# Sculpting a nanobody against a Bradyrhizobium cupin protein

The target is a cupin domain-containing protein from an unclassified Bradyrhizobium, or possibly one domain of it: MNLDRSVSLLSRAPVIRTDDPEAMEHALRTVYGATGFAVTKADGFQGVGNYLQLTNIGLGFCAYGGARAVVKFPESDFARLQIGLKGSALTVLNRTAIAITERQSCIVAPGEPNRIVFEPGYEQLILRISARALEQTLTT

The starting binder is a nanobody (VHH): EVQLVESGGGLVQAGGSLGLSCSASGLTFILALMGWYRQAPGKQREFVARIYFGGTTEYADTVKGRFTISRDNAKNTVYLQMNSLKPEDTAVYYCSSEDPYEEDYWGQGTLVTVSS

Predicted starting complex, target first:
């Protein structure tokens, strides 16, 4: 998806559209549960966040335009499936770094903190899957 | 131990071209953010170019259209092709990297002198 001229995924469930990194950080903390956010060097910061909560699954879209950003998440009782829609990112777990691309997704288990490094132009879909939903799936 | 070794610096006339390279070791190169900075005598180090692990590039306004950064992941090497050089481009050029754990590394630098 081209952030300059295109519709973001989950666009009917908007949370924020802003060119202000501080406003984006607030939304990331309050809606997405982030514990940290930093925009490093990049022209063209354009924050887009969409989020839809279903019963046991949360669906989130995030993009930052031409900016490089780092987002930190705490340990939680959700699994997080990270799907790269465009561009590239890194998920850092303790001392392991995993590339996320259009061809490579990553799942972070419940109880693990992580950090995501968004390269310019990266767009992500996150599925937050409750431990309850995981137990029901695995036992049936 | 991370090591970044620049090469290719030298003396060149204004309007000329020069290619720099930086060999990297001791890091996971394919995942690294690689870049070039420069420092002229008596001035602060300034950003020149960077290339992200996914291939996106960024340039300082003063070098856009004249400089090109590229990487060869098979050789763990990042390059800076400098064209249409100006005396103002005279500086020590430093290779830089940021690994996935947010540690910054620097090379020793290579001198580029552009004569008028």
């Amino acid at each position: 998806m081209n952030l300059d001229r295109s519709v973001s995924l989950l666009s009917r469930a908007p949370v924020i559209r802003t060119d202000d990194p501080e406003a984006m950080e607030h939304a990331l903390r309050t809606v997405y549960g982030a514990t940290g956010f930093a925009v490093t060097k990049a022209d063209g910061f354009q924050g887009v966040g969409n989020y839809l909560q279903l019963t046991n699954i949360g669906l989130g879209f995030c993009a930052y335009g031409g900016a490089r950003a780092v987002v930190k998440f705490p340990e939680s009782d959700f699994a997080r499936l990270q799907i790269g829609l465009k561009g590239s990112a890194l998920t850092v777990l303790n001392r392991t770094a995993i590339a996320i691309t259009e061809r490579q997704s990553c799942i972070v288990a419940p109880g693990e903190p992580n950090r995501i490094v968004f390269e310019p132009g990266y767009e992500q879909l996150i599925l937050r899957i409750s431990a309850r939903a995981l137990e029901q799936t695995l036992t049936t | 131990e991370v090591q970044l070794v620049e090469s290719g610096g030298g003396l060149v006339q204004a309007g000329g071209s020069l290619g720099l390279s930086c060999s990297a070791s001791g890091l996971t190169f394919i995942l690294a953010l690689m870049g070039w900075y420069r420092q002229a005598p008596g001035k602060q180090r300034e950003f020149v170019a960077r290339i992200y692990f996914g291939g996106t590039t960024e340039y300082a306004d003063t070098v856009k259209g004249r400089f090109t950064i590229s990487r060869d992941n098979a050789k763990n090497t990042v390059y800076l092709q400098m064209n249409s050089l100006k005396p103002e481009d005279t500086a020590v050029y430093y290779c830089s990297s940021e690994d996935p754990y947010e540690e910054d590394y620097w090379g020793q630098g290579t001198l580029v002198t552009v004569s008028s």

The site on the target comprises strand residues K41, R68, A89, L90, V92, T96, A97, A99 and R115, together with loop residues S88, N94, R95, E119 and P120. It offers the binder's three variable loops, CDR1 to CDR3, a mix of nonpolar and charged side chains.

Residues are numbered sequentially along each chain, without an antibody numbering scheme, and every edit is in the binder. All structures, and all gains or losses in affinity, are computed rather than measured.

## 1. Position 53

Q: What happens with F to E at position 53, in CDR2?

A: Predicted affinity falls, so the starting design stays. The binder's F53 rests against target S88, A89, L90, A99 and E119, with a backbone hydrogen bond to E119. The mutant cannot be placed reliably on the target. A charged carboxylate is probably a poor substitute for a ring on this largely nonpolar patch.

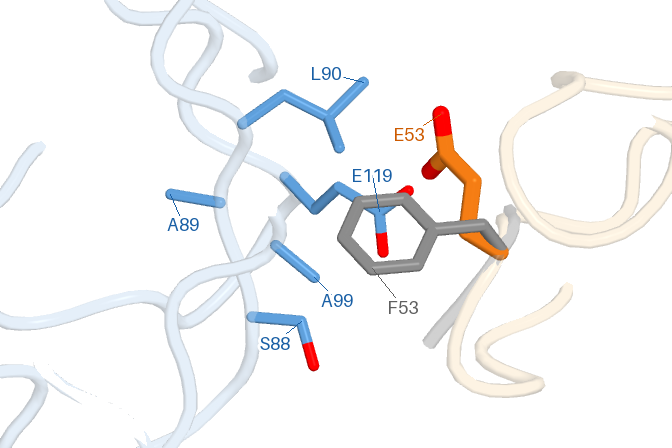
F to E at position 53, laid onto the earlier pose, with the old side chain gray, the new one orange, and target S88, A89, L90, A99 and E119 blue. Each close-up shows one of several predicted models, with close polar atoms joined by dashes; only those that persist from model to model count as bonds in the text.

## 2. Position 102

Q: In CDR3, what does E to G at position 102 do?

A: Predicted affinity rises, and this mutant becomes the best design so far. Binder E102 forms a salt bridge with target R115, which glycine only grazes. Binder L33 and P100 also lose their contacts with target R68 and L90, respectively. These losses do not explain the gain, though glycine may let the loop bend more comfortably.

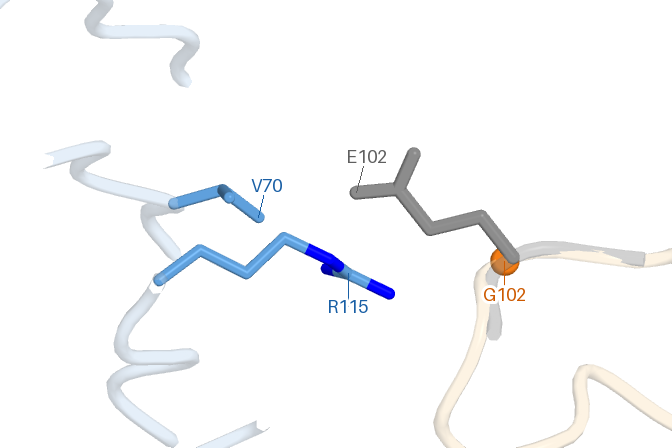
E to G at position 102, beside target V70 and R115.

## 3. Positions 58 and 101

Q: What if we combine E to D at position 58, in CDR2, with Y to F at position 101, in CDR3?

A: The modelled interaction gets stronger, and both edits carry forward. The shorter D58 touches target K41, here without the salt bridge that E58 makes. F101 gives up tyrosine's hydrogen bond to the backbone of target R95, but keeps contact with V92, R95 and A97 and adds T96. A purely nonpolar ring may sit better there, although either edit could account for the gain.

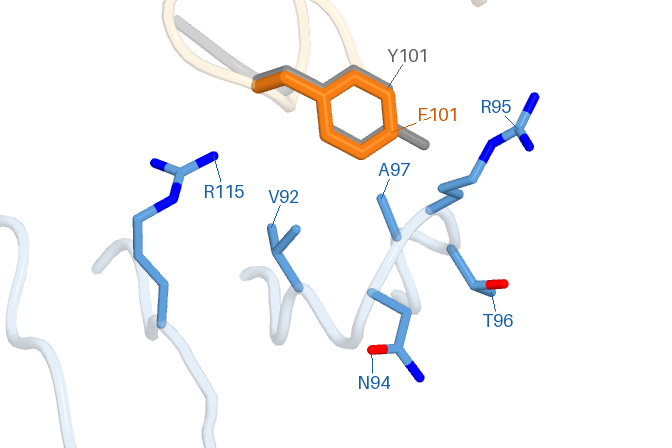
Y to F at position 101, among target V92, R95, T96 and A97.

## 4. Positions 53 and 101

Q: How does the design respond to F to Y at position 53 and F to W at position 101?

A: Predicted affinity decreases relative to the best design so far, and both phenylalanines stay. Y53 makes the same contacts as F53. W101 gains a hydrogen bond to the backbone of target L93 but loses A97, while binder P100 regains target L90. The bulkier indole may fit less well, but a cost from the hydroxyl at 53 is also possible.

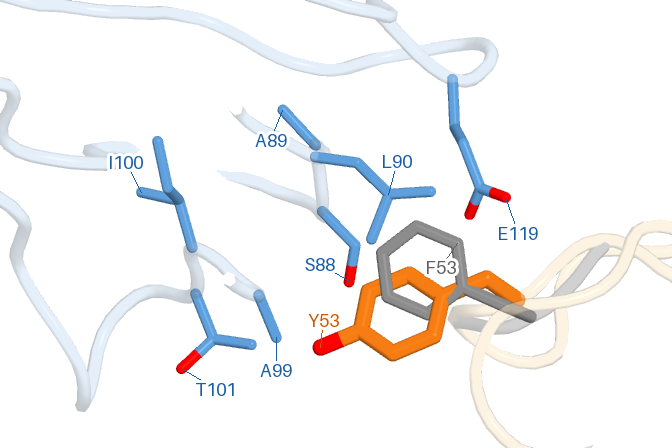
F to Y at position 53, with target S88, A89, L90, A99 and E119.

## 5. Positions 31 and 52

Q: What follows from L to V at position 31, in CDR1, and Y to R at position 52, in CDR2?

A: Predicted affinity falls sharply, and neither edit is kept. Binder L31 ordinarily meets target L90 and A97, while Y52 lies against target R68, E119 and P120. No dependable binding arrangement emerges for the mutant. Arginine might be repelled by target R68, and valine might be too short to replace leucine.

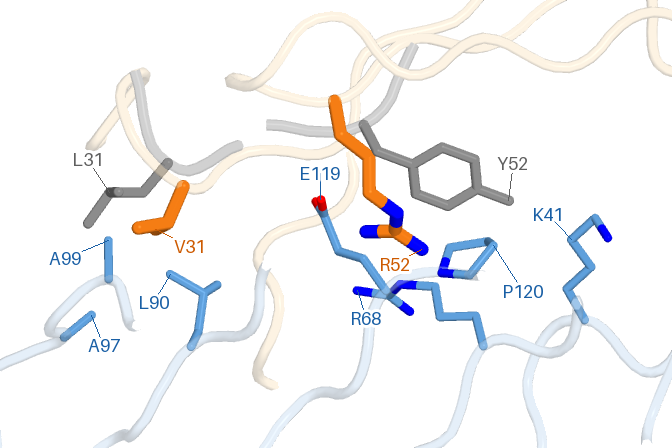
Y to R at position 52 and L to V at position 31, overlaid on the earlier pose near target R68, L90, A97, E119 and P120.

## 6. Positions 30 and 32

Q: Within CDR1, what about I to S at position 30 and A to S at position 32?

A: Predicted affinity increases, making this the best design so far. Neither position touches the target consistently, before or after. Elsewhere, binder F101 gains a backbone hydrogen bond to target R115. The benefit is presumably indirect, perhaps through how the loops settle, and cannot be assigned to one serine.

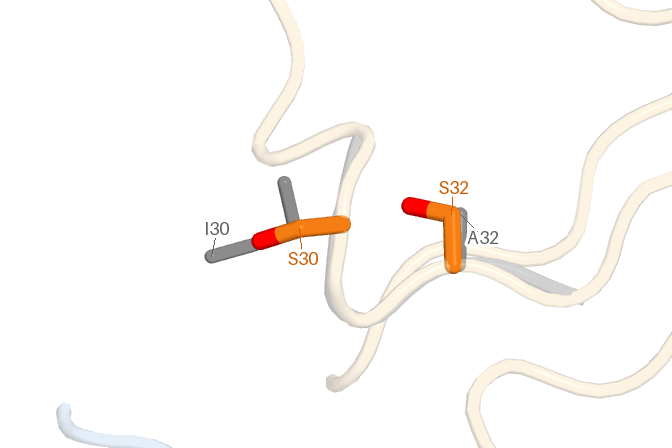
I to S at position 30 and A to S at position 32, with no target residue near enough to draw.

## 7. Positions 58 and 100

Q: Suppose we make D to Y at position 58 and P to R at position 100, in CDR3. What then?

A: The modelled interaction gets much weaker, and the mutant is set aside. In the best design so far, D58 does form a salt bridge with target K41, whereas Y58 lies against target D43 and P120. R100 still touches target A97 but loses the backbone hydrogen bond to R115.

The changes spread. Binder F53 loses target A99, and binder F101 loses target T96 and A97. Binder L33 picks up target K41 and R68, and binder R50 forms a salt bridge with target D43. This suggests a shift away from the nonpolar patch that the new contacts do not repay.

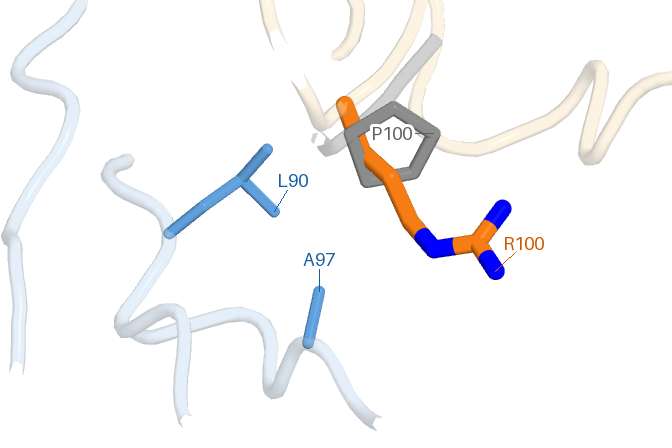
P to R at position 100, next to target L90 and A97.

## 8. Positions 33 and 101

Q: What comes of L to F at position 33, in CDR1, with F to L at position 101?

A: There is a large decrease in predicted affinity, so both edits are dropped. F33 makes fuller contact with target R68 than leucine does. L101 retains target R95 and the backbone hydrogen bond to R115, but loses V92, T96 and A97. Binder L31 also loses target A97. Leucine probably cannot span the surface that a flat ring covers at 101, though F33 may share the blame.

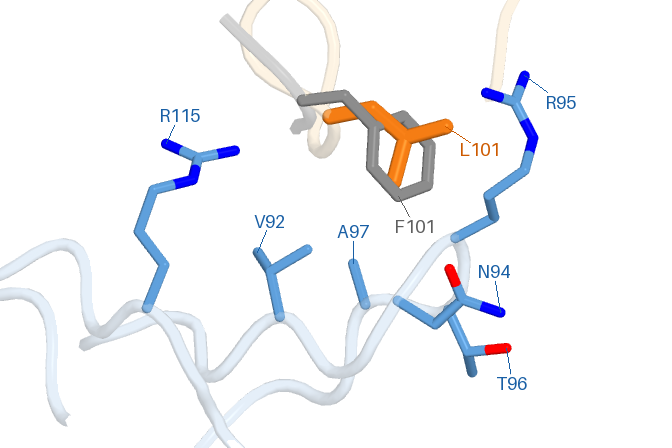
F to L at position 101, with target V92, R95, T96, A97 and R115.

## 9. Positions 100 and 101

Q: How do P to T at position 100 and F to I at position 101 fare?

A: Predicted affinity falls steeply, and the best design so far stands. T100 preserves proline's contacts and adds target L90. I101, like leucine, keeps only target R95 and the backbone hydrogen bond to R115. Hydrophobicity alone seems insufficient at 101, and losing proline's rigidity may also matter.

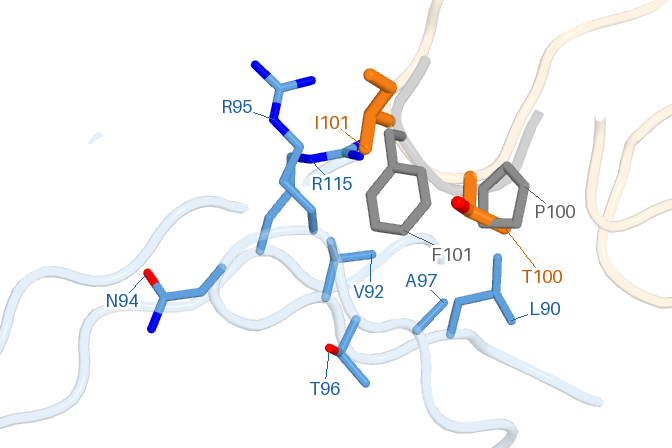
F to I at position 101 and P to T at position 100, near target L90, V92, R95, A97 and R115.

## 10. Positions 33 and 52

Q: What would you expect from L to S at position 33 and Y to F at position 52?

A: The modelled interaction gets weaker, and neither edit carries forward. Position 33 exchanges a glancing contact with target R68 for one with E119. F52 keeps tyrosine's partners and adds target K41, while binder T56 reaches target P120. However, binder D58 now sits close to target D43. Repulsion between these acids could offset the added contacts.

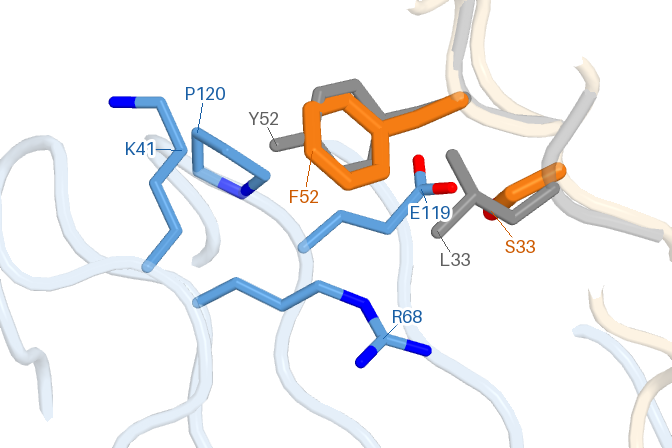
Y to F at position 52 and L to S at position 33, with target K41, R68, E119 and P120.

## 11. Positions 54 and 101

Q: What is the effect of G to K at position 54, in CDR2, and F to M at position 101?

A: Predicted affinity decreases greatly, so the mutant is discarded. G54 makes a backbone hydrogen bond to target E119, which K54 gives up while touching target S88. M101 reaches target V92 and R95 but loses T96, A97 and the hydrogen bond to R115. Glycine may permit a backbone shape that lysine resists, and flexible methionine may anchor CDR3 less firmly than a ring.

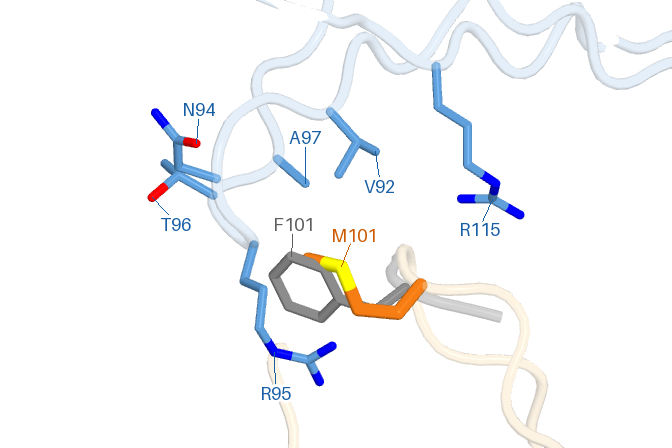
F to M at position 101, alongside target V92, R95, T96, A97 and R115.

## 12. Positions 31 and 58

Q: Where do L to I at position 31 and D to E at position 58 take us?

A: The modelled interaction becomes far weaker, and L31 and D58 remain. I31 touches target L90 and A97 as leucine does, and E58 retains the salt bridge with target K41. The contacts therefore leave this result unexplained. Branching or side-chain length might matter even when the partners stay the same.

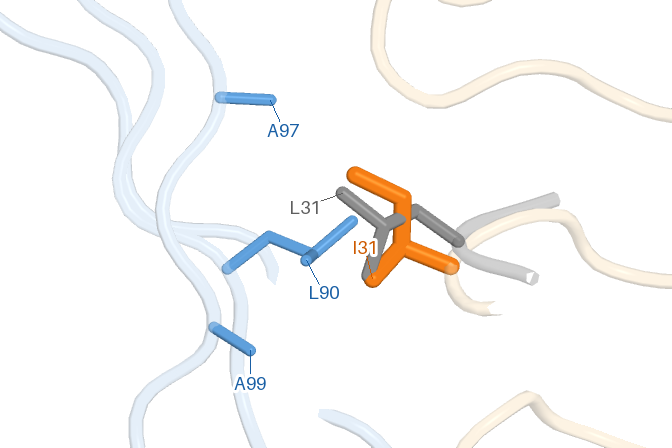
L to I at position 31, beside target L90, A97 and A99.

## 13. Positions 58 and 102

Q: What happens when D to E at position 58 and G to E at position 102 restore two starting residues?

A: Predicted affinity falls, so neither is reinstated. E58 keeps the salt bridge with target K41, E102 recovers its salt bridge with target R115, and binder P100 regains target L90. Meanwhile, binder F101 loses target A97 and its backbone hydrogen bond to R115. As in mutant 2, the glycine version does better, perhaps because a side chain engaging R115 pulls CDR3 out of position.

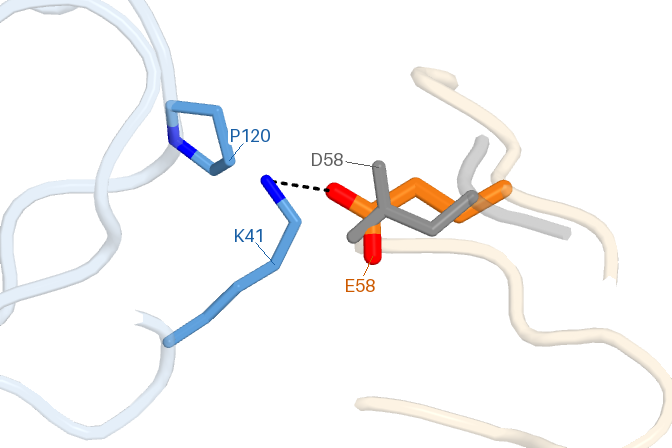
D to E at position 58, near target K41 and P120.

## 14. Positions 33 and 53

Q: What about L to H at position 33 together with F to L at position 53?

A: Predicted affinity falls a long way, and the edits are not retained. Binder L33 only brushes target R68, whereas F53 covers the patch around target L90 and A99. The mutant's placement is too uncertain to describe new contacts. Losing the ring is a plausible cause, in line with mutant 1, but histidine's share is unknown.

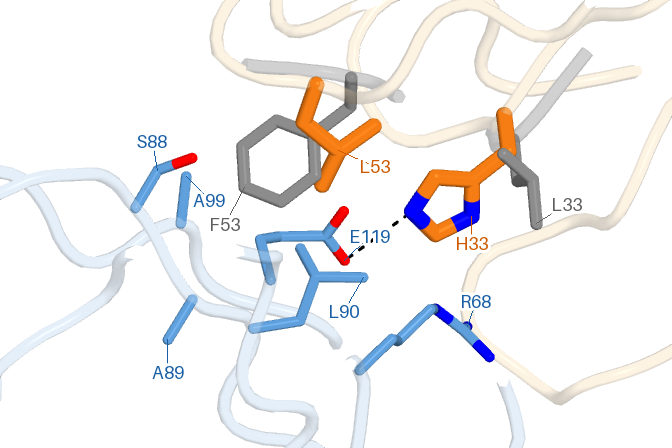
F to L at position 53 and L to H at position 33, superimposed on the earlier pose with target R68, S88, A89, L90, A99 and E119.

## 15. Positions 58 and 102

Q: How do D to P at position 58 and G to S at position 102 play out?

A: The modelled interaction weakens, leaving the best design so far unchanged. P58 loses the salt bridge with target K41 and finds no lasting partner. Binder E98 pairs with that lysine instead, and binder L33 meets target K41 and R68. S102 hydrogen-bonds to target R115 while binder F101 loses target A97, echoing mutant 13. Either the missing acid or a displaced CDR3 could be responsible.

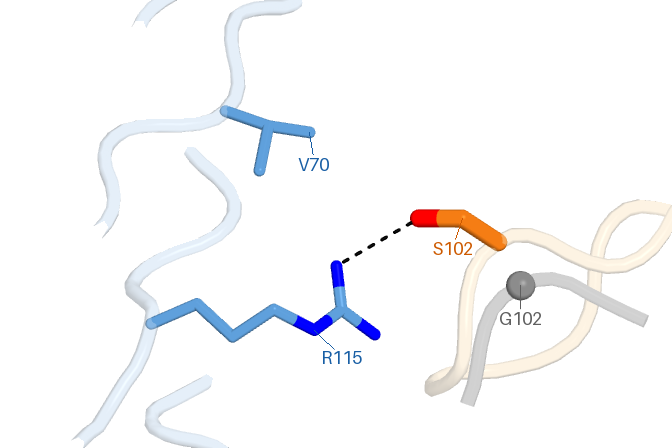
G to S at position 102, with target V70 and R115.

## 16. Position 52

Q: What does Y to V at position 52 do on its own?

A: Predicted affinity decreases sharply, and tyrosine stays. Y52 spans target R68, E119 and P120, but with valine the binder has no trustworthy position on the target. A short, branched side chain probably cannot replace a broad ring, which is well suited to lying against arginine and proline.

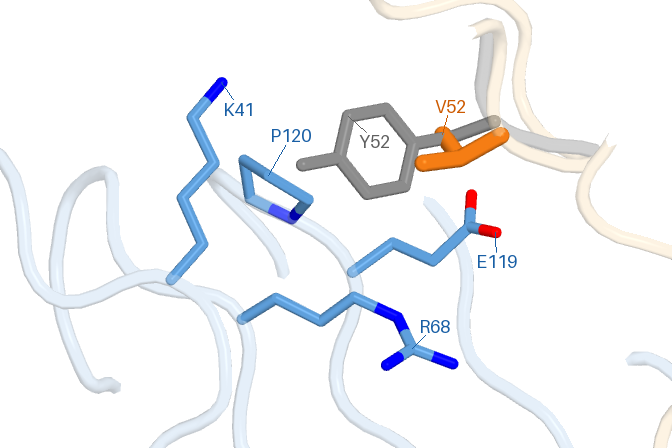
Y to V at position 52, laid onto the earlier pose near target K41, R68, E119 and P120.

## The resulting design

The overall best is mutant 6. It carries I to S at position 30, A to S at position 32, E to D at position 58, Y to F at position 101 and E to G at position 102. Its predicted affinity is much higher than the starting design's, and its interface is modelled with moderate confidence.

Its sequence is: EVQLVESGGGLVQAGGSLGLSCSASGLTFSLSLMGWYRQAPGKQREFVARIYFGGTTDYADTVKGRFTISRDNAKNTVYLQMNSLKPEDTAVYYCSSEDPFGEDYWGQGTLVTVSS

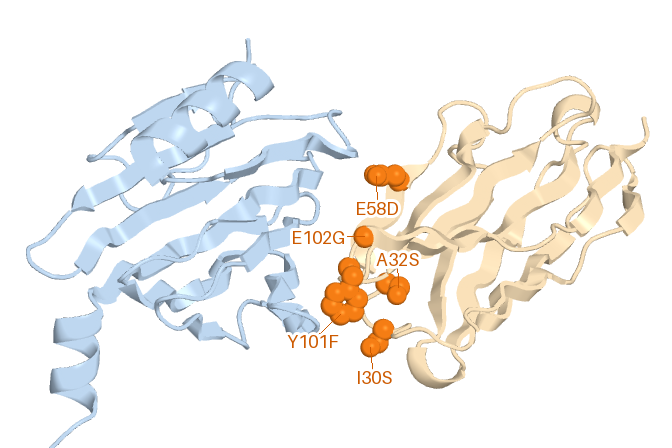
The whole final complex, with the target pale blue, the binder pale orange, and side chains that differ from the start as orange spheres.

## What this target wants

The predictions favor three aromatic residues on the binder: Y52 against target R68, E119 and P120; F53 over target A89, L90 and A99; and F101 across target V92, R95, T96 and A97. Single edits support the first two. The case for F101 rests on paired edits, in which leucine, isoleucine and methionine all reach fewer target residues.

Around these rings, the favored binder places nonpolar L31 against target L90 and A97, and P100 against target A97. Its acids D58 and E98 pair with target K41 and R68, respectively, although position 98 is never varied. Backbone hydrogen bonds link binder positions 53 and 54 to target E119, and positions 100 and 101 to target R115. The predictions also favor glycine at 102 and the serine pair at 30 and 32, despite their having little or no target contact.

They disfavor glutamate at 53, valine at 52 and, less certainly, other replacements for the three rings or changes to L31, G54, D58 and P100. They also argue against adding a contact for its own sake, since a salt bridge from binder position 102 to target R115 comes with lower predicted affinity than a glycine that makes none.